The starting design was a 70-residue minibinder modelled against a DUF3617 family protein from Alphaproteobacteria, with two of its helices lying across the target's strands. All structures, and the effects of every sequence change, were inferred by computation rather than measured.

Target sequence: MFGQLRPGTWGIRERGEDRARRVCLRSERDLVQLRHRGQSCRRIVIEDNASAATIQYSCGGSGYGRTSIRRESPDLVQLRTDGFDGGAPFSFEAEGRRVGDCR

Starting design: NAEAERKAHAKIIRRHVKDLIEYFLKNKKDLDEFKKELRILIKHTGYKELAREIAEEAIKEFEKLKKKLQ

Co-folded model of the target and the binder:
Amino acid sequence: MFGQLRPGTWGIRERGEDRARRVCLRSERDLVQLRHRGQSCRRIVIEDNASAATIQYSCGGSGYGRTSIRRESPDLVQLRTDGFDGGAPFSFEAEGRRVGDCR
Amino acid sequence: NAEAERKAHAKIIRRHVKDLIEYFLKNKKDLDEFKKELRILIKHTGYKELAREIAEEAIKEFEKLKKKLQ
Repeated sequence: MFGQLRPGTWGIRERGEDRARRVCLRSERDLVQLRHRGQSCRRIVIEDNASAATIQYSCGGSGYGRTSIRRESPDLVQLRTDGFDGGAPFSFEAEGRRVGDCR
Repeated sequence: NAEAERKAHAKIIRRHVKDLIEYFLKNKKDLDEFKKELRILIKHTGYKELAREIAEEAIKEFEKLKKKLQ
């Protein structure tokens, strides 16, 4: 699934939010670890096919998460992620859309 | 509203455990391998008794489903 996505800058808009957060997509963890960005975490690939992936990841004391991503095009994904950031739960859906290049 | 927060945490963890069980059974991994990953997953609950509770449930469910596949 992740090899089917165009690299570059992606806007990630959480459902119900007006603004998108920008992330540079260099590897799969940039979309998978939205609440644990920049951390090297253990991952288990639950499912990975041409159009969808589900990844569970654990960052030790910093928490863990599960992210499901469905690819609609090389520039567009729908994702759901939930888990814990430290001790704080998170659970949200978001749309990811490629908006340009990284620098 | 600590009890409500504990229940929300439990719901999230149990969902992740269900996915892990299905993954391990699909890939024909044994109970010991499942327990190793289960321990990693549940240590982030922040609630030791909840973690024990979920671990016991998960092991029973894994064994139950594995038996059904025989």

On the binder's first helix, H9, I12 and I13 gathered around target F84, while H16 lay among target Y64, G65, R66 and D82. Binder R15 and D19 formed salt bridges with target D82 and R66, respectively, and Y23 rested on target I44 and I46. From the second helix, E37 paired with target R42, and L41 and H44 met target Y64. Each trial altered the working design, the best found up to that point, and was compared with it. Residues below belong to the binder unless assigned to the target.

Trial 1 introduced D19->E + E37->M, replacing the acids that paired with target R66 and R42. With these replacements, binding was predicted to weaken, and no reliable pose emerged. Methionine cannot form a salt bridge, and the longer glutamate may have fitted poorly, but the two effects could not be separated.

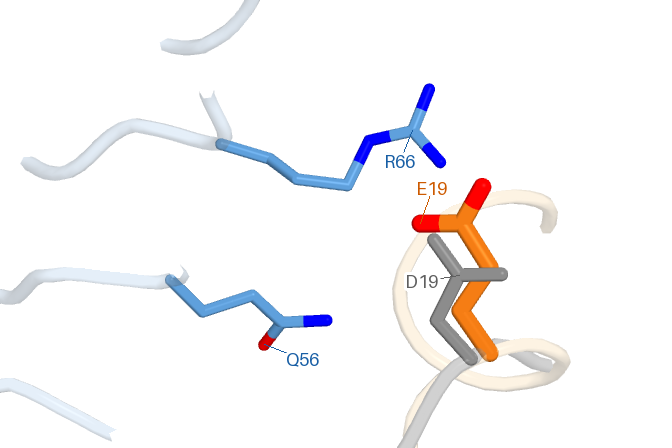
D19->E overlaid on the earlier pose near target Q56 and R66, with the old side chain gray, the new one orange and target residues blue, as in all close-ups. Each close-up shows one of several predicted models, with close polar atoms joined by dashes; a bond that most other predictions lack is treated as absent in the text.

Trial 2 combined L20->Q + E37->A + I40->K. L20 had grazed target I44 and Q56, I40 had grazed target R42 and S58, and E37 had held its salt bridge. The combination impaired predicted binding and left the binder's placement uncertain. Removing an acid and adding a lysine beside target R42 may have turned attraction into repulsion.

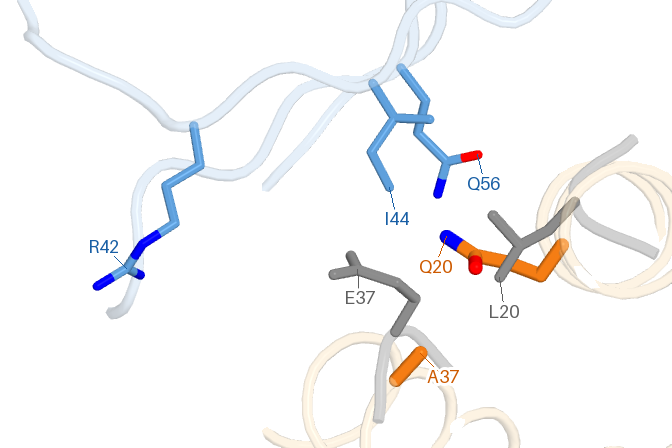
L20->Q and E37->A with target R42, I44 and Q56.

Trial 3 exchanged two histidines, H16->Y + H44->S. H16 had hydrogen-bonded to target D82, and H44 to target S58 and the G60 backbone. The predicted effect on binding was about neutral, and the working design was retained. Y16 lay against target Q56 and Y64, while S44 kept the bond to target G60 and touched G63 and Y64. The bonds from H16 to the target thus appeared dispensable, at least in this pairing.

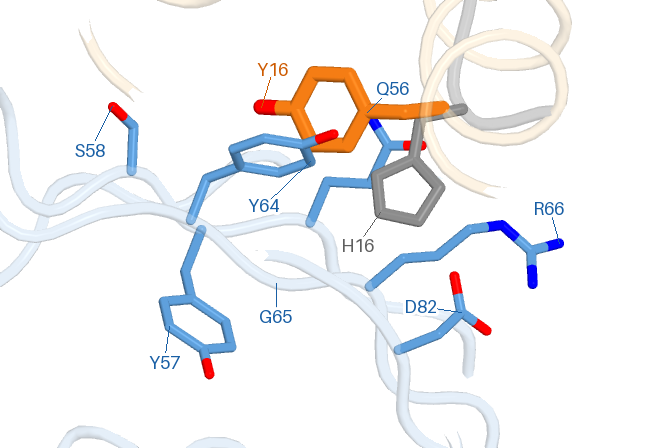
H16->Y with target Q56, Y64, R66 and D82.

Trial 4 made D19->S + Y23->E + E37->M, at both salt-bridging acids and at the tyrosine covering target I44 and I46. In short, the computation pointed to worse binding, without a dependable pose. A charged glutamate would be a poor partner for two isoleucines, although the lost salt bridges could also have been responsible.

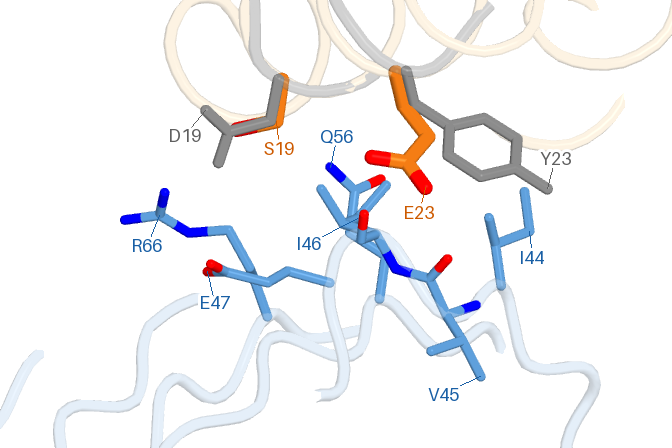
Y23->E and D19->S overlaid on the earlier pose, with target I44, I46 and R66.

In trial 5, L20->A + H44->R changed a leucine at the margin of the contact and the histidine beside target S58, G60 and Y64. Computed against the working design, the outcome was negative for binding, and the complex could not be modelled with confidence. Arginine may have been too long for the site, or alanine too small to support the packing around position 20.

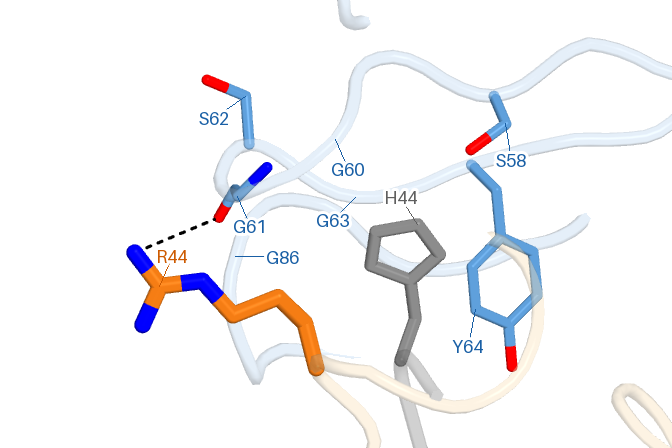
H44->R with target S58, G60 and Y64.

Trial 6 introduced I12->V + D19->R + T45->S. I12 had touched target F84, D19 had paired with target R66, and T45, in a loop, had made no persistent contact. With these replacements, binding was predicted to improve greatly, and the variant became the working design. V12 met target G83, F84 and P89, S45 reached target F84, and R19 lay along target I46 and R66. R15 and H16 also gained backbone-mediated hydrogen bonds with target R66. The smaller side chains at 12 and 45 perhaps allowed closer seating around target F84, though no replacement was tested alone. The salt bridge from D19 was evidently not essential.

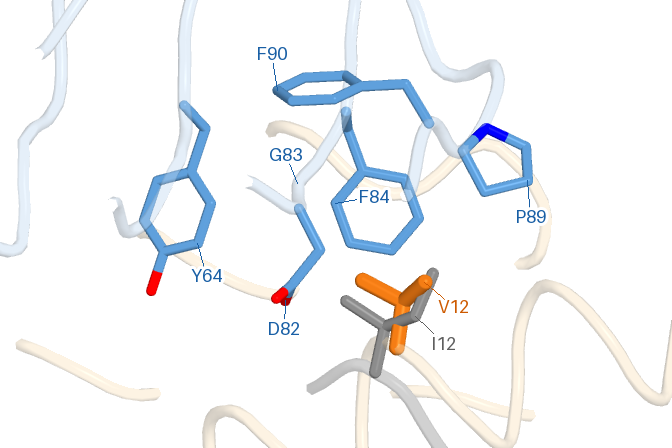
I12->V with target G83, F84 and P89.

Trial 7 paired I13->L + G46->Y. I13 had rested on target F84, and G46 now shared a backbone hydrogen bond with target G87. The pair severely impaired predicted binding, and no credible pose remained. Glycine permits close approaches and backbone angles that tyrosine does not, which may explain the loss, although leucine also changed the shape presented to target F84.

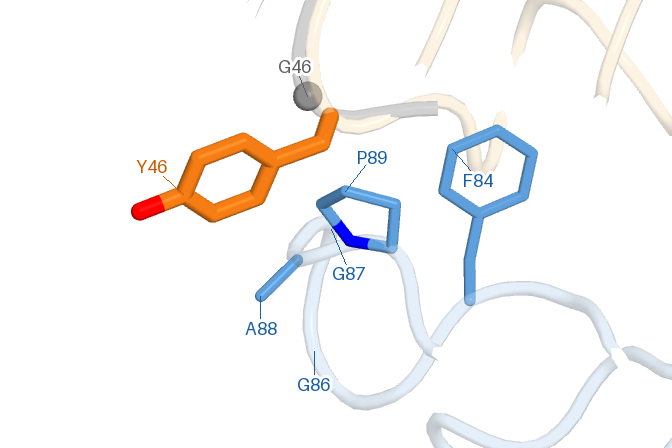
G46->Y overlaid on the earlier pose, with target F84, G87 and P89.

Trial 8 comprised H9->Y + R15->D + L41->S. H9 had contacted target F84 and P89, R15 had bonded to target R66 through backbone atoms while lying near R80, and L41 had covered target Y64 and F84. The predicted effect was strongly unfavorable, with no settled placement. Serine probably left the two aromatic rings poorly covered, and aspartate may have been repelled by target D82, so the tyrosine itself could not be judged.

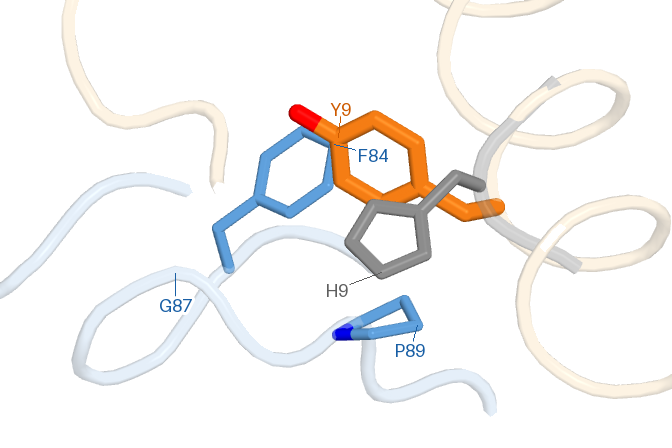
H9->Y overlaid on the earlier pose, with target F84, G87 and P89.

Trial 9 tested R15->Y + H44->M. R15 lay by target R66 and R80, and H44 by then hydrogen-bonded to the backbone of target C59, G61 and G63. The prediction, in brief, was much worse binding and an unresolved pose. Methionine cannot donate those hydrogen bonds, a plausible cause alongside the loss of the arginine.

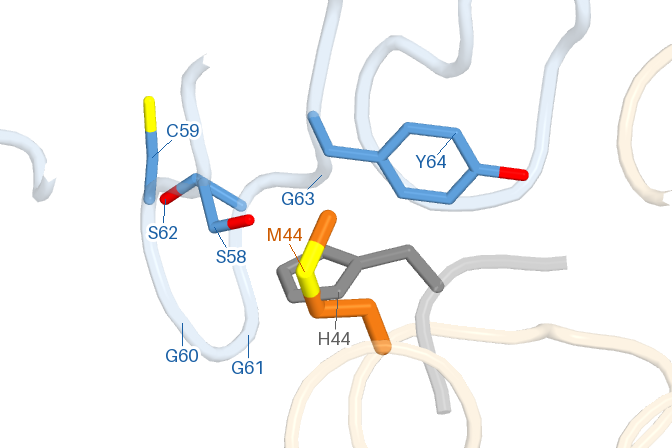
H44->M with target C59, G61, G63 and Y64.

Trial 10 combined H9->N + R19->L + L20->R. H9 had met target F84 and P89, R19 had lain on target I46 and R66, and L20 had brushed target Y64 and R66. Relative to the working design, the computed outcome was sharply negative for binding, and no pose was trustworthy. Asparagine offered less surface than a ring, and an arginine at 20 may have put charge where nonpolar packing was needed.

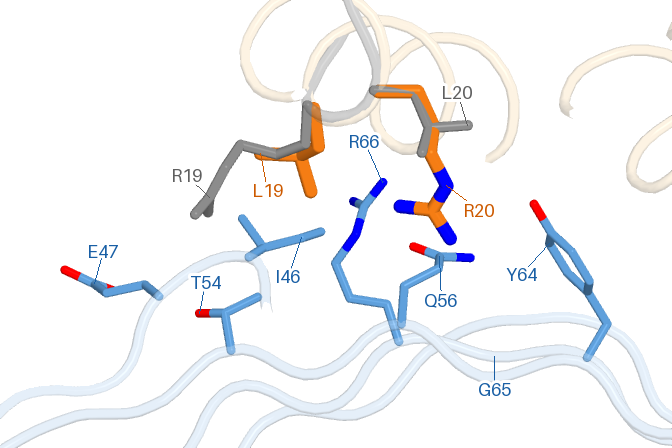
R19->L and L20->R overlaid on the earlier pose, with target I46, Y64 and R66.

Trial 11 made R19->P + L41->H, replacing the residues on target I46 and R66 and on target Y64 and F84, respectively. With this pair, binding was expected to weaken, and the working design stood. P19 only skimmed target I46, Q56 and R66, while H41 stayed on target Y64, adding a backbone-mediated hydrogen bond, but lost F84. The bonds of R15 and H16 to target R66 also disappeared, consistent with proline distorting the first helix.

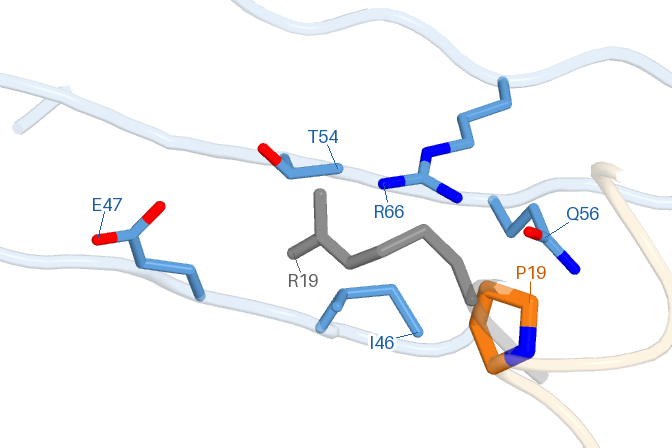
R19->P with target I46, Q56 and R66.

Trial 12 introduced A8->Y + G46->Y, at an alanine just reaching target P89 and the glycine bonded to target G87. These replacements greatly impaired predicted binding and yielded no reliable complex. Because G46->Y had also been present in trial 7, it was the likelier cause, and the effect of a ring at position 8 remained open.

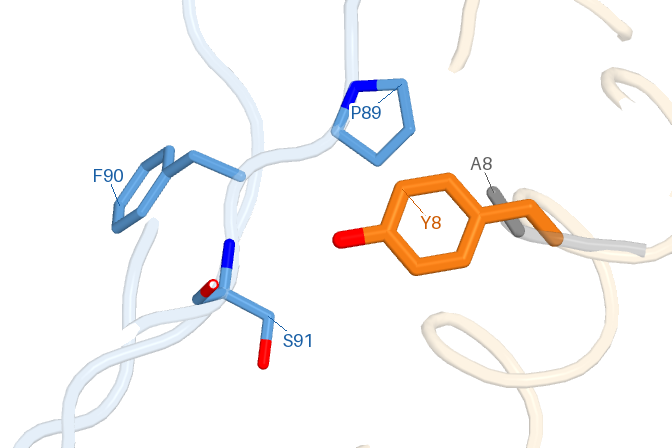
A8->Y with target P89, F90 and S91.

Trial 13 comprised I13->V + H16->E + L41->V. I13 and L41 had both touched target F84, and H16 had lain on target Y64 while hydrogen-bonding to Q56 and D82. The computed effect on binding was highly unfavorable, and the pose was uncertain. Glutamate would have faced the like charge of target D82, and the shorter valines may have loosened the packing on F84.

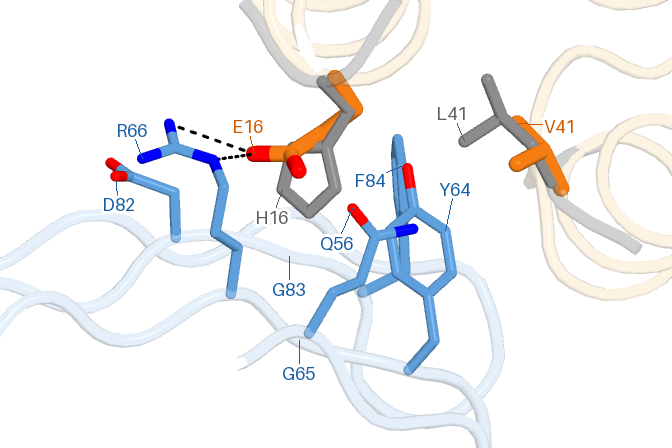
H16->E and L41->V with target Y64, D82 and F84.

Trial 14 tested H9->F + H16->L + K29->L. H9 had rested on target F84 and P89, H16 had held its bonds to target Q56, R66 and D82, and the loop residue K29 had no lasting contact. In short, much better binding was predicted, and all three replacements entered the working design. F9 covered target F84, G87 and P89, and L16 lay against target Y64, D82 and F84, while L20 settled on target Q56. Nonpolar side chains probably suited this aromatic surface better than the histidines had. L29 stayed clear of the target, so contacts could not explain any part it played.

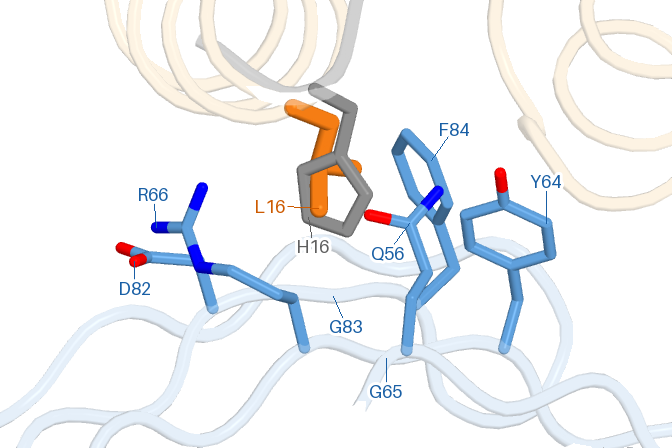
H16->L with target Y64, D82 and F84.

Trial 15 made L16->N + Y23->F + I40->A. L16 had lain between target Y64 and F84, Y23 on target I44 and I46, and I40 on target Y64. Computed against the working design, the result was strongly negative for binding, with no well-defined pose. Asparagine and alanine both withdrew nonpolar surface from target Y64, a likelier cause than the missing hydroxyl at 23.

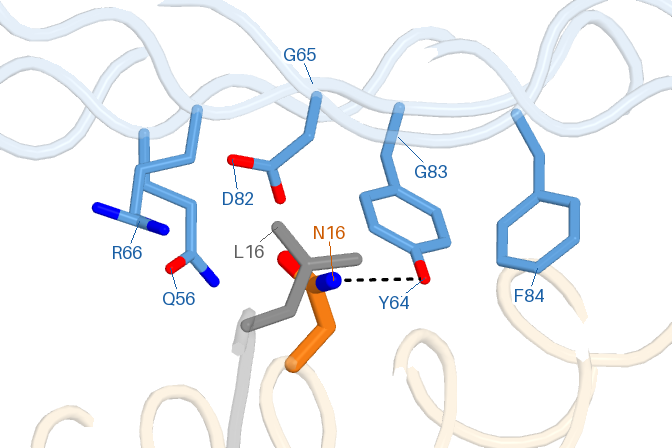
L16->N with target Y64, D82 and F84.

Trial 16 paired K11->R + L20->I. K11 had sat near the like charge of target R80, and L20 against target Q56. With these replacements, binding was predicted to weaken greatly, and the binder could not be placed reliably. The earlier contacts did not explain so large an effect from conservative changes, though isoleucine's branching close to the backbone may have fitted the helix poorly.

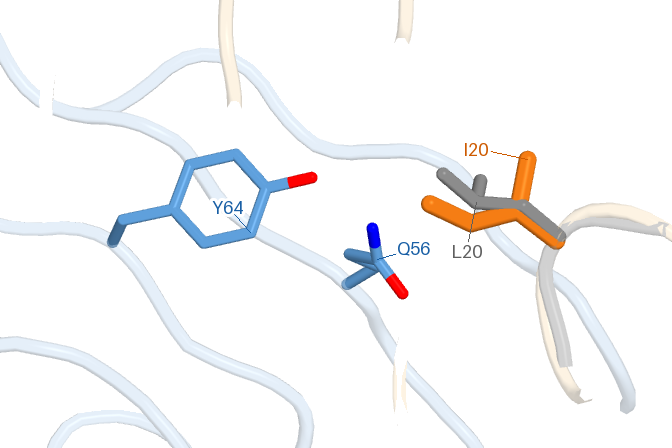
L20->I overlaid on the earlier pose, with target Q56 and Y64.

Trial 17 introduced A8->F + R19->S. A8 had only grazed target P89, and R19 had stretched over target I46, T54 and R66, close to the positive charge of the last. The pair improved predicted binding and was carried into the working design. F8 spread across target P89, F90 and S91, and S19 hydrogen-bonded to target R66, although L41 lost touch with target F84. Either the added aromatic packing or the relief of charge repulsion could have contributed. Serine at 19 had also appeared in trial 4, suggesting that the loss there arose from its companions or the earlier background.

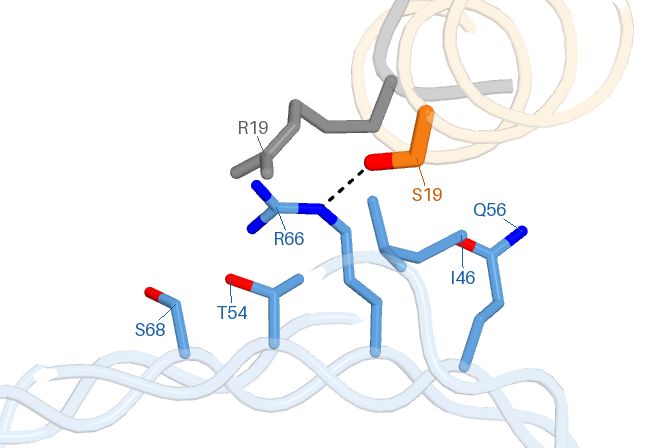
R19->S with target I46, T54 and R66.

Trial 18 combined F8->D + V12->L + S45->D. F8 had covered target P89, F90 and S91, and V12 and S45 had both touched target F84. The predicted effect was markedly unfavorable, and no convincing pose was found. The aspartates brought charge to a largely nonpolar patch, and leucine may have crowded the space that valine had fitted.

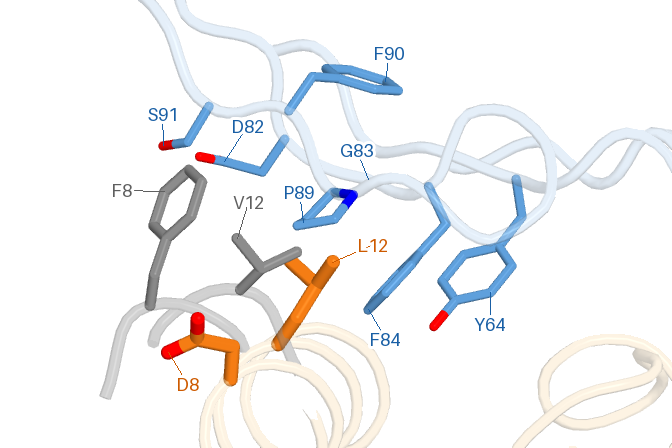
V12->L and F8->D with target F84, P89 and F90.

Trial 19 comprised K7->E + L16->Q + L20->I. K7 had made no consistent contact, L16 had lain on target Y64, R66 and F84, and L20 on target Q56. In brief, far worse binding was predicted, and the variant was set aside. E7 remained away from the target. Q16 kept target Y64 and hydrogen-bonded to D82 but lost F84, while I20 left target Q56 and merely brushed Y64. The new hydrogen bonds apparently did not repay the lost packing, though L20->I, shared with trial 16, was equally suspect.

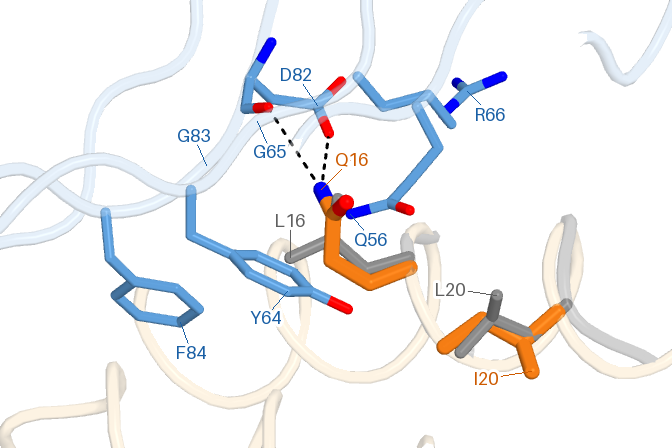
L16->Q and L20->I with target Q56, Y64, D82 and F84.

The best design overall was that of trial 17, which had a confidently modelled interface and was predicted to bind far better than the start. It carried A8->F + H9->F + I12->V + H16->L + D19->S + K29->L + T45->S.

Final design: NAEAERKFFAKVIRRLVKSLIEYFLKNKLDLDEFKKELRILIKHSGYKELAREIAEEAIKEFEKLKKKLQ

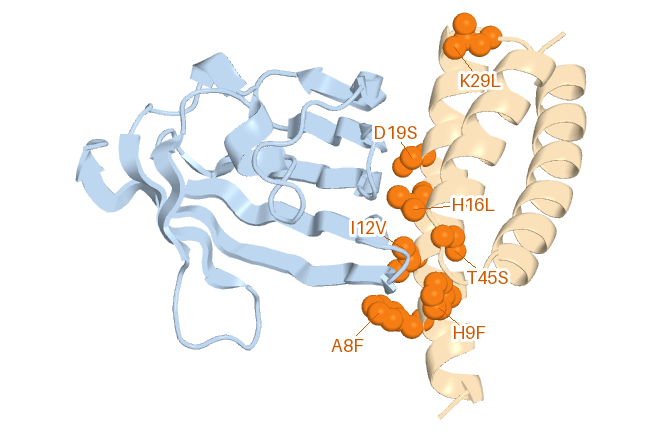
The whole final complex, with the target pale blue, the binder pale orange and side chains that differ from the start as orange spheres.

Although replacements were always tested in groups, the predictions favored a binder that covered the target's Y64, F84 and P89 with closely fitted nonpolar side chains. This meant phenylalanine at 8 and 9, a compact valine at 12, isoleucine at 13 and 40, and leucine at 16 and 41, with leucine at 20 against target Q56 and tyrosine at 23 over target I44 and I46. Around this core, the favored polar contacts were R15 with target D82 and S91, S19 with target R66, E37 with target R42, and H44 with the backbone of target C59 and G63. In the binder's loop, the predictions favored a small serine at 45 and a glycine at 46, whose backbone met target G87. They argued against charged or amide side chains in the nonpolar core, proline in the first helix, bulk at 46 and loss of the acid at 37, and every variant that replaced L20 was predicted to bind less well.